Biochemist: The target is Ribonuclease VapC, and the sequence here may be one domain of it.

Target sequence: MSYLLDTNVVSELRKPEHRADPGVRAWIASRAPSDLHLSVLTIMEIEIGIGRLGRRDSLQAARLRAWLNDVVLTVFAGRILPLDLAVARRAAQLHVPDPRPERDAMIAATASVHGLTVVTRNVKDFDPLHVAIIDPWTTHERR

Starting binder, a 73-residue minibinder: DDDDDDDDLEAYIFLVYIFFKGYADFSENSVITRRTLKRAYRARRRARRENPNMSPEEFQQLLIDFFEEEKRQ

Computed backbone of the complex, before any changes:
């Protein structure tokens, strides 16, 4: 089983145990690390957040950048998937009867090209894109 | 080193443990402990400062080398 983590899952993993959803942490802890992947879009979204935060709070932005560079990029090294030609072609197909938000289409296309399950809180955003989805906030977190 | 936020340390420990628990049978050796993860966390700042252009793969290898050295003790 291989998985593509949406940005909201990665953001949850930055939280300490007492603030994080225990179901998300349990789900991640039960996976083999080789099965967990990110899209380069998630890296871009985190970088955008760092830039926005830096306009208001440069110390916190530096902490977020250290977390990105020293934790996220390090633990996911070799498993950050690009938006290459195959992904772009698949994403275009997802837009065609009905336009979709670009990020959702590109995440779904990445998952489709690589045979991955999308892991996200936003199940409804991906339902019309016909990809396998897991919501770790609602999956097995009680047990 | 500046003050490390306990929250930042906790996020580091969780993710680095997950990544390494499936790596090369470390789980049986107990080399990856909370104590060794704290030491790695504190050392990472110096490593980044000394090599600011280190790629993610090189930084990952540095962690692997750190845990391999702990194993040899």
């Amino acid at each position: 089983m291989s998985y593509l983590l949406d940005t909201n899952v990665v953001s949850e993993l930055r939280k300490p145990e007492h603030r994080a959803d225990p179901g998300v942490r349990a789900w991640i802890a039960s996976r083999a690390p080789s099965d967990l992947h990110l899209s380069v879009l998630t890296i871009m979204e985190i970088e955008i957040g760092i830039g926005r935060l830096g306009r208001r709070d440069s110390l916190q932005a530096a902490r977020l950048r250290a977390w990105l560079n020293d934790v996220v990029l390090t633990v996911f090294a070799g498993r950050i998937l690009p938006l290459d030609l195959a992904v772009a072609r698949r994403a275009a197909q997802l837009h065609v009867p009905d336009p979709r938000p670009e990020r959702d289409a590109m995440i779904a296309a990445t998952a489709s090209v690589h045979g991955l399950t999308v892991v996200t809180r936003n199940v409804k955003d991906f339902d019309p894109l016909h990809v396998a989805i897991i919501d770790p906030w609602t999956t097995h977190e009680r047990r | 080193d500046d003050d490390d936020d306990d929250d930042d340390l906790e996020a580091y420990i969780f993710l680095v443990y997950i990544f390494f628990k499936g790596y090369a049978d470390f789980s049986e050796n107990s080399v990856i402990t909370r104590r060794t993860l704290k030491r790695a966390y504190r050392a990472r700042r110096r490593a980044r400062r000394e090599n600011p252009n280190m790629s993610p793969e090189e930084f990952q290898q540095l962690l692997i080398d750190f845990f391999e050295e702990e194993k040899r003790q």

Every structure and every outcome we discuss is a computer prediction, not a measurement. The first trial changes one binder residue in helix 1, F14P. How does it fare against the starting design?

Structural biologist: Predicted affinity decreases, so the starting design stays the best so far. In it, F14 lies against the target's L13, R25 and I28. With P14 the model settles on no reliable placement, so there are no new contacts to read. Proline gives up the aromatic ring and tends to disrupt a helix, which probably explains the loss.

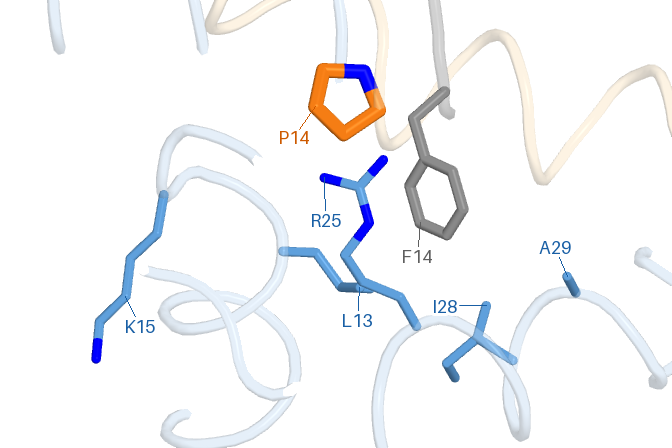
F14P in close-up, with the old side chain in gray, the new one in orange and target residues L13, K15, R25, I28 and A29 in blue. In every panel, a dashed line is a polar contact in that particular model; the text counts only contacts that most of the models share.

Biochemist: Next is a pair, also in the binder's helix 1: E10A/A11P.

Structural biologist: This pair is predicted to diminish binding, and neither mutation is kept. Before the change, E10 rests on the target's P16 and A11 on its R14. Afterwards the predicted complex is too uncertain to interpret. A proline within a helix is a likely culprit, but the trial doesn't separate the two mutations.

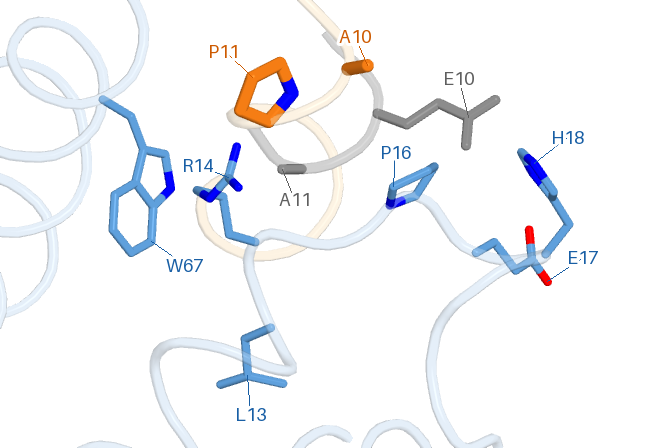
E10A/A11P, with target residues L13, R14, P16, E17, H18 and W67.

Biochemist: Now three at once along helix 1: Y12H/L15M/F19Y.

Structural biologist: Computed binding goes down sharply, and the best design so far is unchanged. The originals form a largely greasy strip: Y12 on the target's V71, L15 on L13 and V71, and F19 on V75. No dependable arrangement replaces it. Histidine and tyrosine bring more polarity to that strip, which may hurt, though the blame can't be divided among the three.

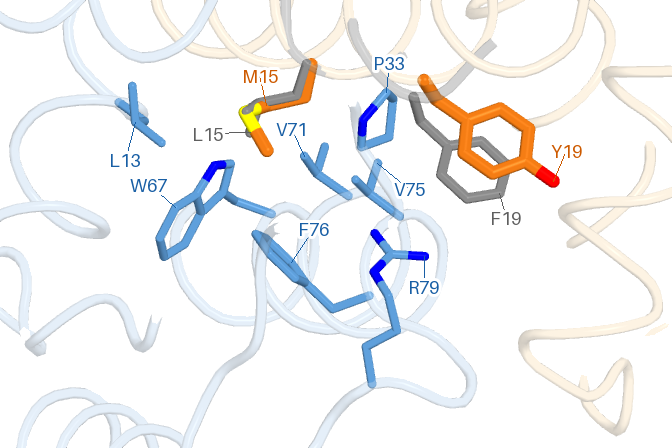
L15M and F19Y, with target residues L13, P33, W67, V71, V75, F76 and R79.

Biochemist: What about D3S/L63A, one in the loop before helix 1 and one in helix 4?

Structural biologist: Predicted affinity falls by a large margin, so both are dropped. That is hard to read from the contacts: D3 has no lasting one, and L63 only grazes the target's T74. The mutated complex has no trustworthy pose, and this trial can't say which change matters.

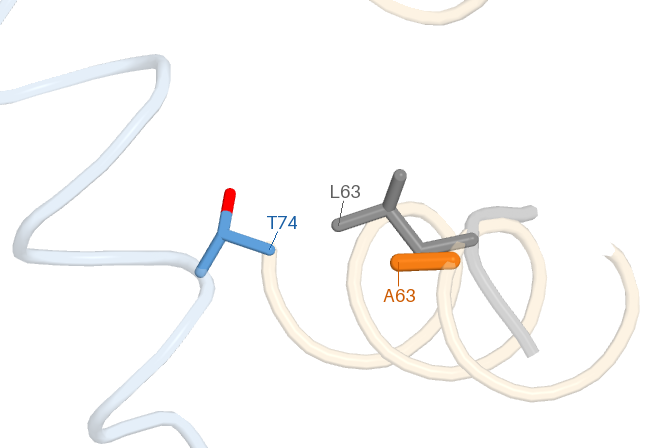
L63A, with target residue T74.

Biochemist: F19 comes up again, alone this time, as F19E.

Structural biologist: It is expected to hurt binding badly, and F19 stays. The phenylalanine sits against the target's V75, a greasy neighbor. Glutamate swaps the ring for a negative charge, a poor match for valine, and the model no longer finds a clear way to dock the binder.

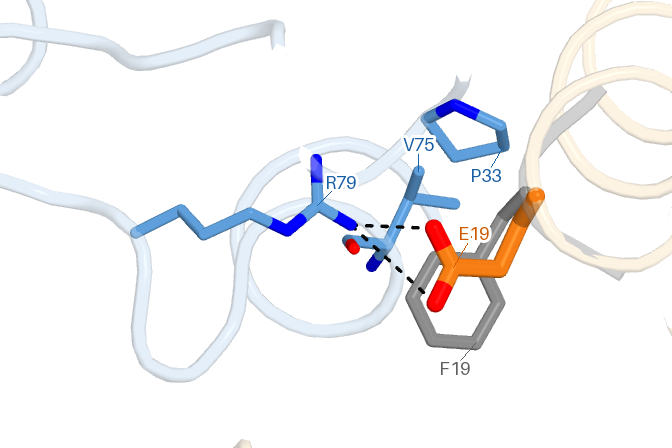
F19E, with target residues P33, V75 and R79.

Biochemist: Then D5L/L15K/P56Y, which spans the early loop, helix 1 and helix 4.

Structural biologist: Computed binding drops a long way, and none of the three is carried forward. L15 had been nestled against the target's L13 and V71, P56 against its L73, while D5 came only loosely near R63. The new pose is unreliable. A charged lysine facing L13 and V71 is a plausible problem, but the other two mutations could contribute.

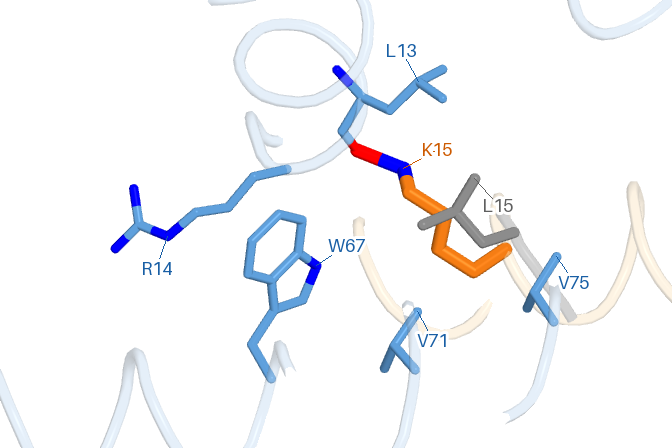
L15K, with target residues L13, R14, W67, V71 and V75.

Biochemist: Y12V is a single mutation in helix 1. What does it do?

Structural biologist: Predicted affinity falls steeply, and Y12 remains. The tyrosine touches the target's V71, and with valine no firm pose emerges. Valine is greasy too, but smaller and without a ring or hydroxyl. One contact with V71 doesn't account for so large a drop, so the cause stays open.

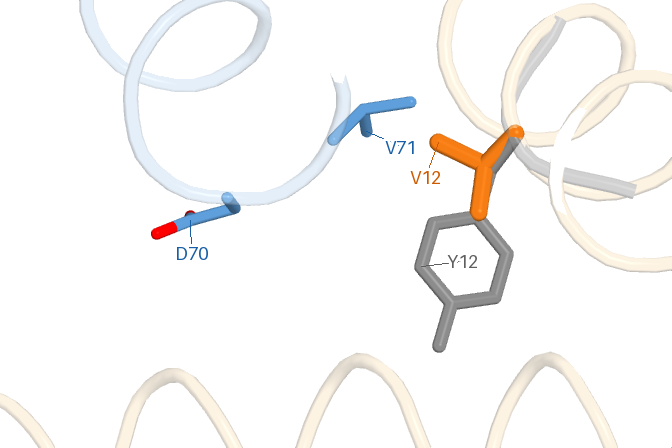
Y12V, with target residues D70 and V71.

Biochemist: Next, L15M/K21Q/G22M, all in helix 1.

Structural biologist: Binding is predicted to be far weaker, and the best design so far stands. Besides L15's greasy contacts, the original has K21's side chain hydrogen-bonded to the backbone of the target's A29, and G22 just brushing P33. Again the model gives no usable pose. Glutamine loses lysine's positive charge, but nothing here isolates one mutation.

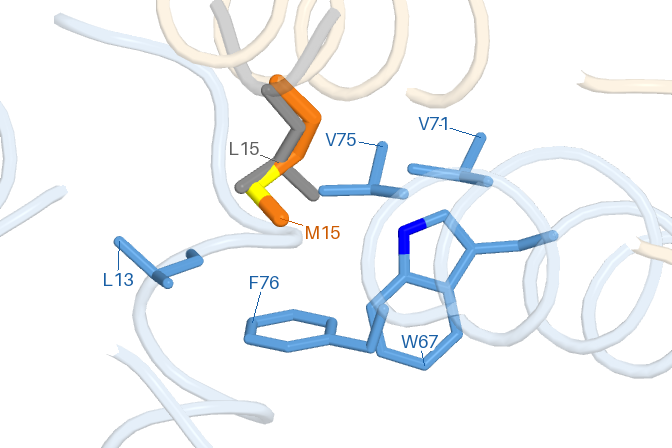
L15M, with target residues L13, W67, V71, V75 and F76.

Biochemist: T36V/R44M moves to helix 3.

Structural biologist: Predicted affinity increases greatly, and both mutations are carried forward in a new best design. The contacts don't explain it. T36 has no steady contact before or after, and R44 actually gives up a salt bridge with the target's D70, with M44 making no lasting contact in its place. Nor can the gain be assigned to either mutation.

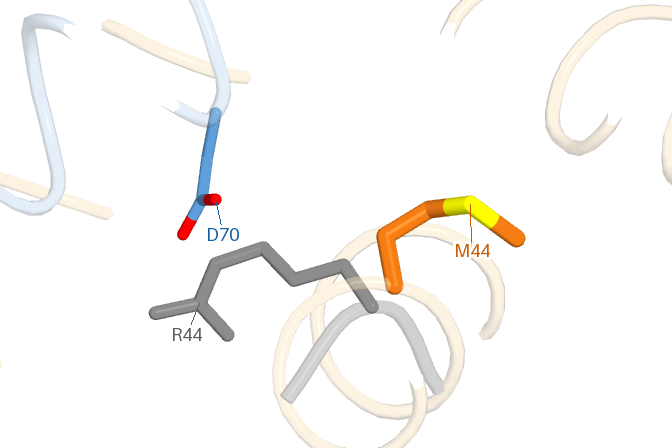
R44M, with target residue D70.

Biochemist: On that new background, I18L/N53G/E57Q: helix 1, a loop and helix 4.

Structural biologist: The trio is predicted to cut binding heavily, so it is set aside. L18 adds the target's I28 to I18's contact with A29, and Q57 lies on A77, which E57 only skimmed. Yet F19 loses P33, L36 and F76, a sizeable greasy area that may outweigh those gains. Which mutation causes that shift is unclear.

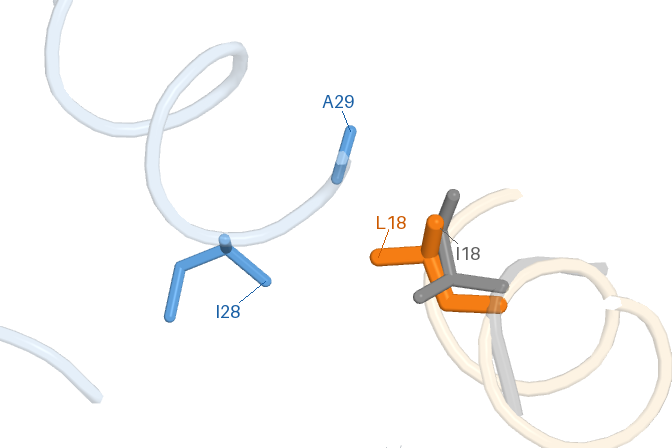
I18L, with target residues I28 and A29.

Biochemist: And Y12A/N53G/F59M, with F59 in helix 4?

Structural biologist: Computed binding is essentially unchanged, so the best design so far keeps its place. A12 still meets the target's V71. M59 holds T74 but leaves D70. D8 gains a salt bridge with R14, while R48's side chain loses its hydrogen bond to the backbone of N69. These gains and losses may roughly cancel. Alanine at 12 is tolerated in this company.

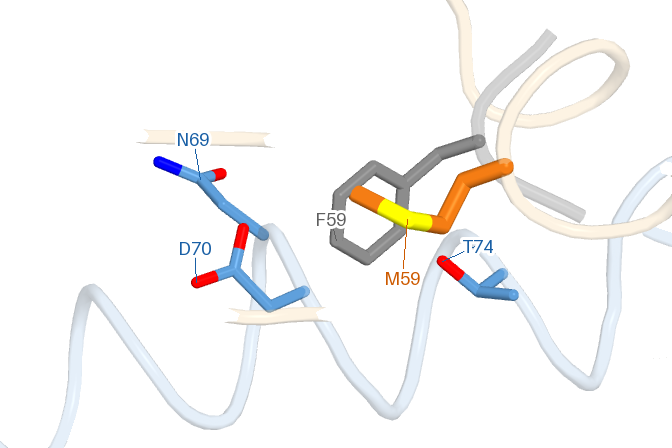
F59M, with target residues N69, D70 and T74.

Biochemist: Now F19Y by itself.

Structural biologist: Predicted affinity plunges, and phenylalanine stays. In the best design so far, F19 reaches the target's P33, L36, V75 and F76; Y19 keeps only V75. The two side chains differ by a single hydroxyl, so its polarity is probably unwelcome among those greasy residues.

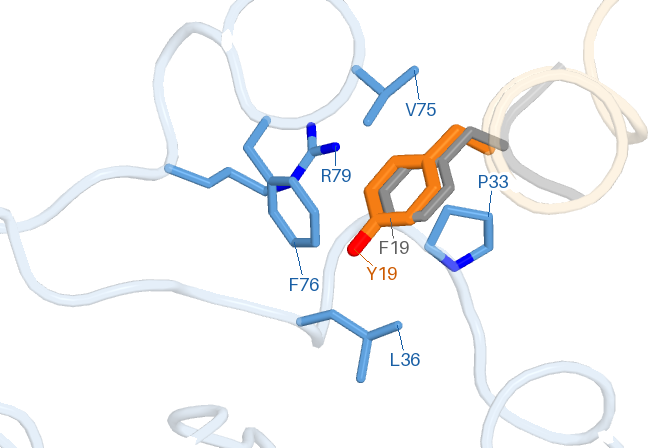
F19Y, with target residues P33, L36, V75, F76 and R79.

Biochemist: L63A also gets a trial of its own.

Structural biologist: It is expected to hurt binding severely, and L63 is retained. L63 hardly meets the target's T74, so its own contact can't explain the result. Elsewhere, F59 lets go of D70 and T74, and D7 of P16. Alanine is much smaller than leucine, so L63 may matter more as support for its neighbors than as a contact.

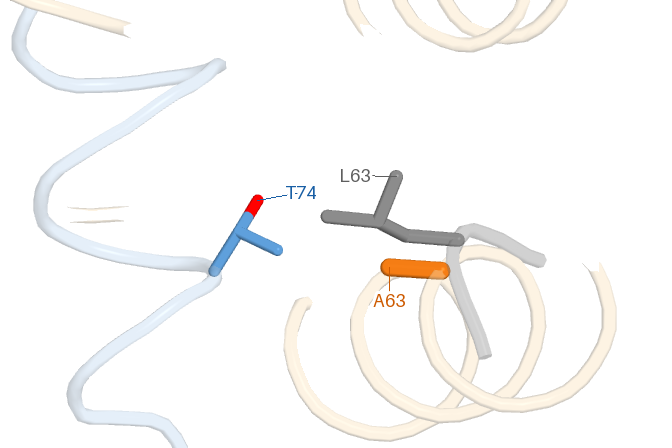
L63A, with target residue T74.

Biochemist: Q60K, also in helix 4?

Structural biologist: Predicted affinity drops far below the best design so far, which remains in place. Q60's side chain hydrogen-bonds to the backbone of the target's T74 and lies along A77. K60 loses both and puts its positive charge near R79, also positive. That repulsion likely contributes.

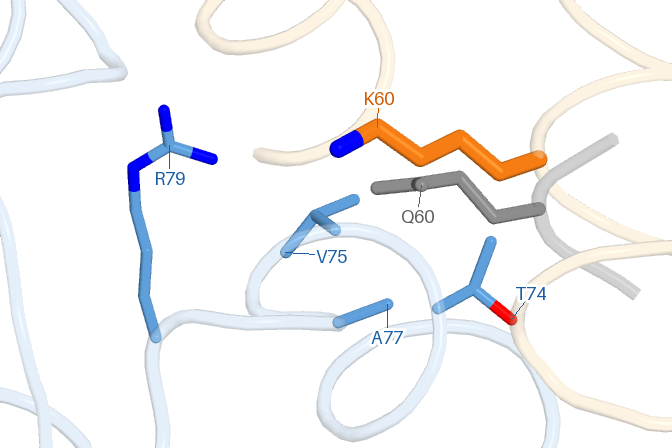
Q60K, with target residues T74, V75, A77 and R79.

Biochemist: Back to helix 1 with D7A/Y12A.

Structural biologist: Computed binding goes down, and both originals stay. A7 loses D7's contact with the target's P16, while A12 still touches V71. Y12A was also present in a trio that left binding level, which casts some suspicion on D7A, but the backgrounds differ in other mutations, so that isn't proof.

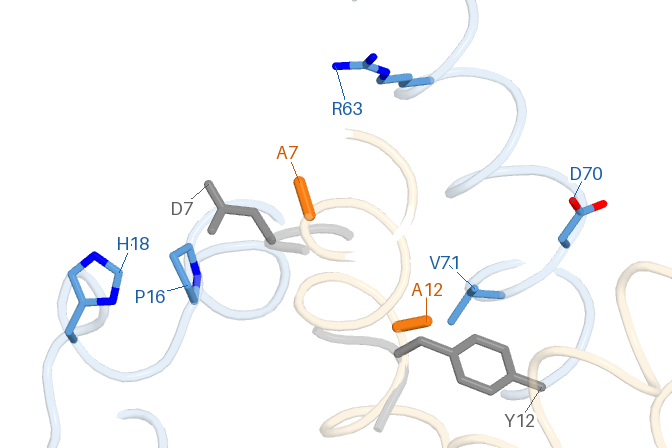
D7A/Y12A, with target residues P16, H18, R63, D70 and V71.

Biochemist: F14A/E50A pairs helix 1 with helix 3.

Structural biologist: This is predicted to diminish binding strongly, and neither is adopted. F14 is set against the target's R25; A14 only skirts R25 and L13. E50 has no steady contact in either version. Losing the large ring at 14 is the likelier reason, though E50A was not tested apart.

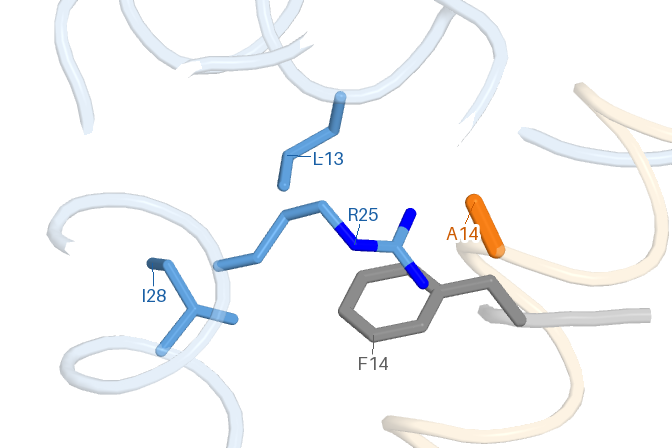
F14A, with target residues L13, R25 and I28.

Biochemist: Then I18L/V31L/F59M, in helices 1, 2 and 4.

Structural biologist: Predicted affinity rises, and all three join the best design so far. L18 meets the target's I28 instead of A29, M59 keeps T74 without D70, and position 31 has no steady contact. Y12 now lies on W67 and hydrogen-bonds to D70, and A11's backbone hydrogen-bonds to W67. Those additions may outweigh F19's loss of P33 and L36 and D7's loss of P16. The credit belongs to the set.

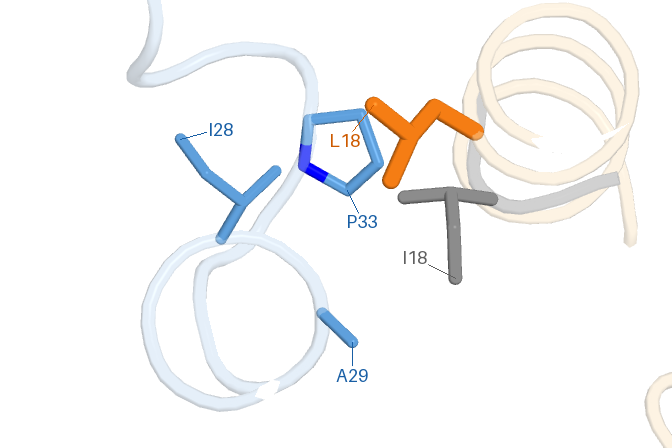
I18L, with target residues I28, A29 and P33.

Biochemist: V16L is a single mutation in helix 1.

Structural biologist: It is expected to help, and it is carried forward. V16 had no steady contact, whereas the longer L16 reaches the target's V71, greasy against greasy. M44 also comes to rest on D70 and V71, and R45 forms a salt bridge with D70.

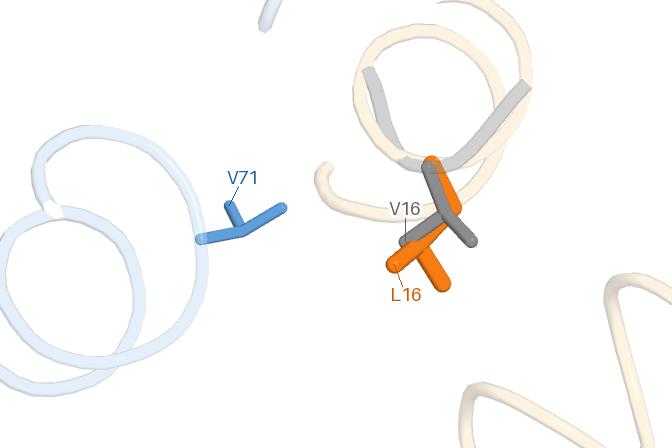
V16L, with target residue V71.

Biochemist: And D8E/L15I/K21D, all in helix 1?

Structural biologist: Predicted affinity falls drastically, so none is kept. I15 holds the target's L13, W67 and V71 and adds V75, but E8 merely nears R63, losing D8's salt bridge. D21 loses K21's side-chain hydrogen bonds to the backbones of A29 and R31. Y12 loses its hydrogen bonds to D70 and the backbone of A66. Reversing the charge at 21 is a likely factor, not an isolated one.

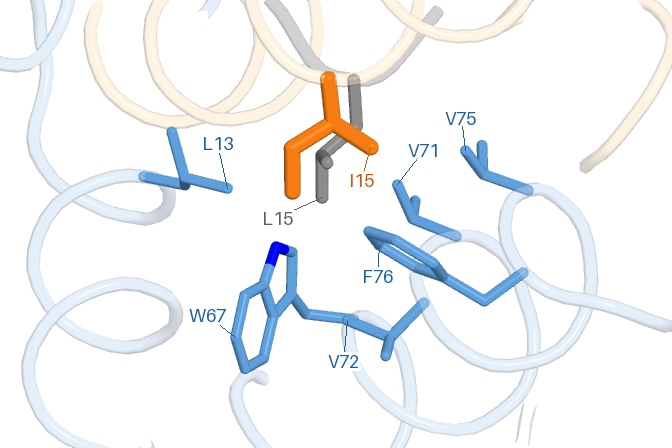
L15I, with target residues L13, W67, V71, V72, V75 and F76.

Biochemist: Which design finishes best?

Structural biologist: The one carrying T36V/R44M, I18L/V31L/F59M and V16L, with predicted affinity far above the starting design's.

Final binder: DDDDDDDDLEAYIFLLYLFFKGYADFSENSLITRRVLKRAYRAMRRARRENPNMSPEEMQQLLIDFFEEEKRQ

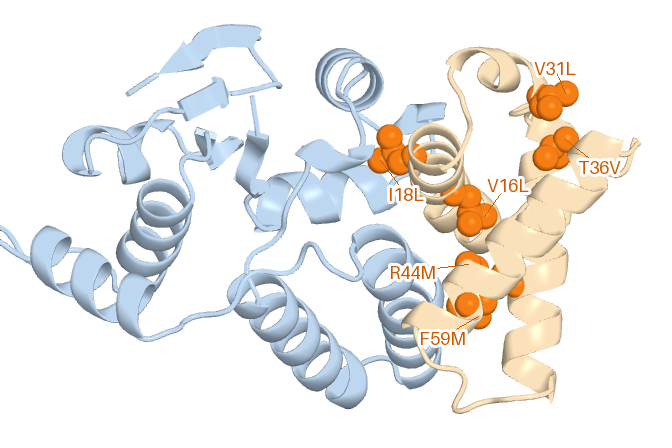
The whole final complex, target in pale blue and binder in pale orange, with the side chains that differ from the start as orange spheres.

Biochemist: So what does this target want from a binder?

Structural biologist: The predictions favor a greasy face on helix 1, set against the target's L13, I28, V71 and V75. Position 19 wants phenylalanine: tyrosine and glutamate each fail alone. Position 14 also favors phenylalanine; proline fails alone and alanine fails in a pair. Leucine at 16 helps by itself. Leucine at 15 looks best, but methionine, lysine and isoleucine were tried there only in groups.

Biochemist: And the less certain positions?

Structural biologist: Tyrosine at 12 is a sensible choice, since valine alone does badly, yet alanine once came out level in a group. Leucine at 18 appears in both a losing and a winning trio. M59 is level in one trio and better in another. M44 came in with V36, so its share is unknown.

Biochemist: Where do polar side chains belong?

Structural biologist: At the edges. In the final model, D8 pairs with the target's R63, R45 and R48 pair with D70, and K21 bonds to the backbones of A29 and R31. Q60 should stay neutral, as lysine there fails alone. L63 is worth keeping despite its scant contact. What to avoid is charge or added polarity at 19, a shrunken side chain at 63, positive charge near R79 and, more tentatively, negative charge at 21 and proline within helix 1.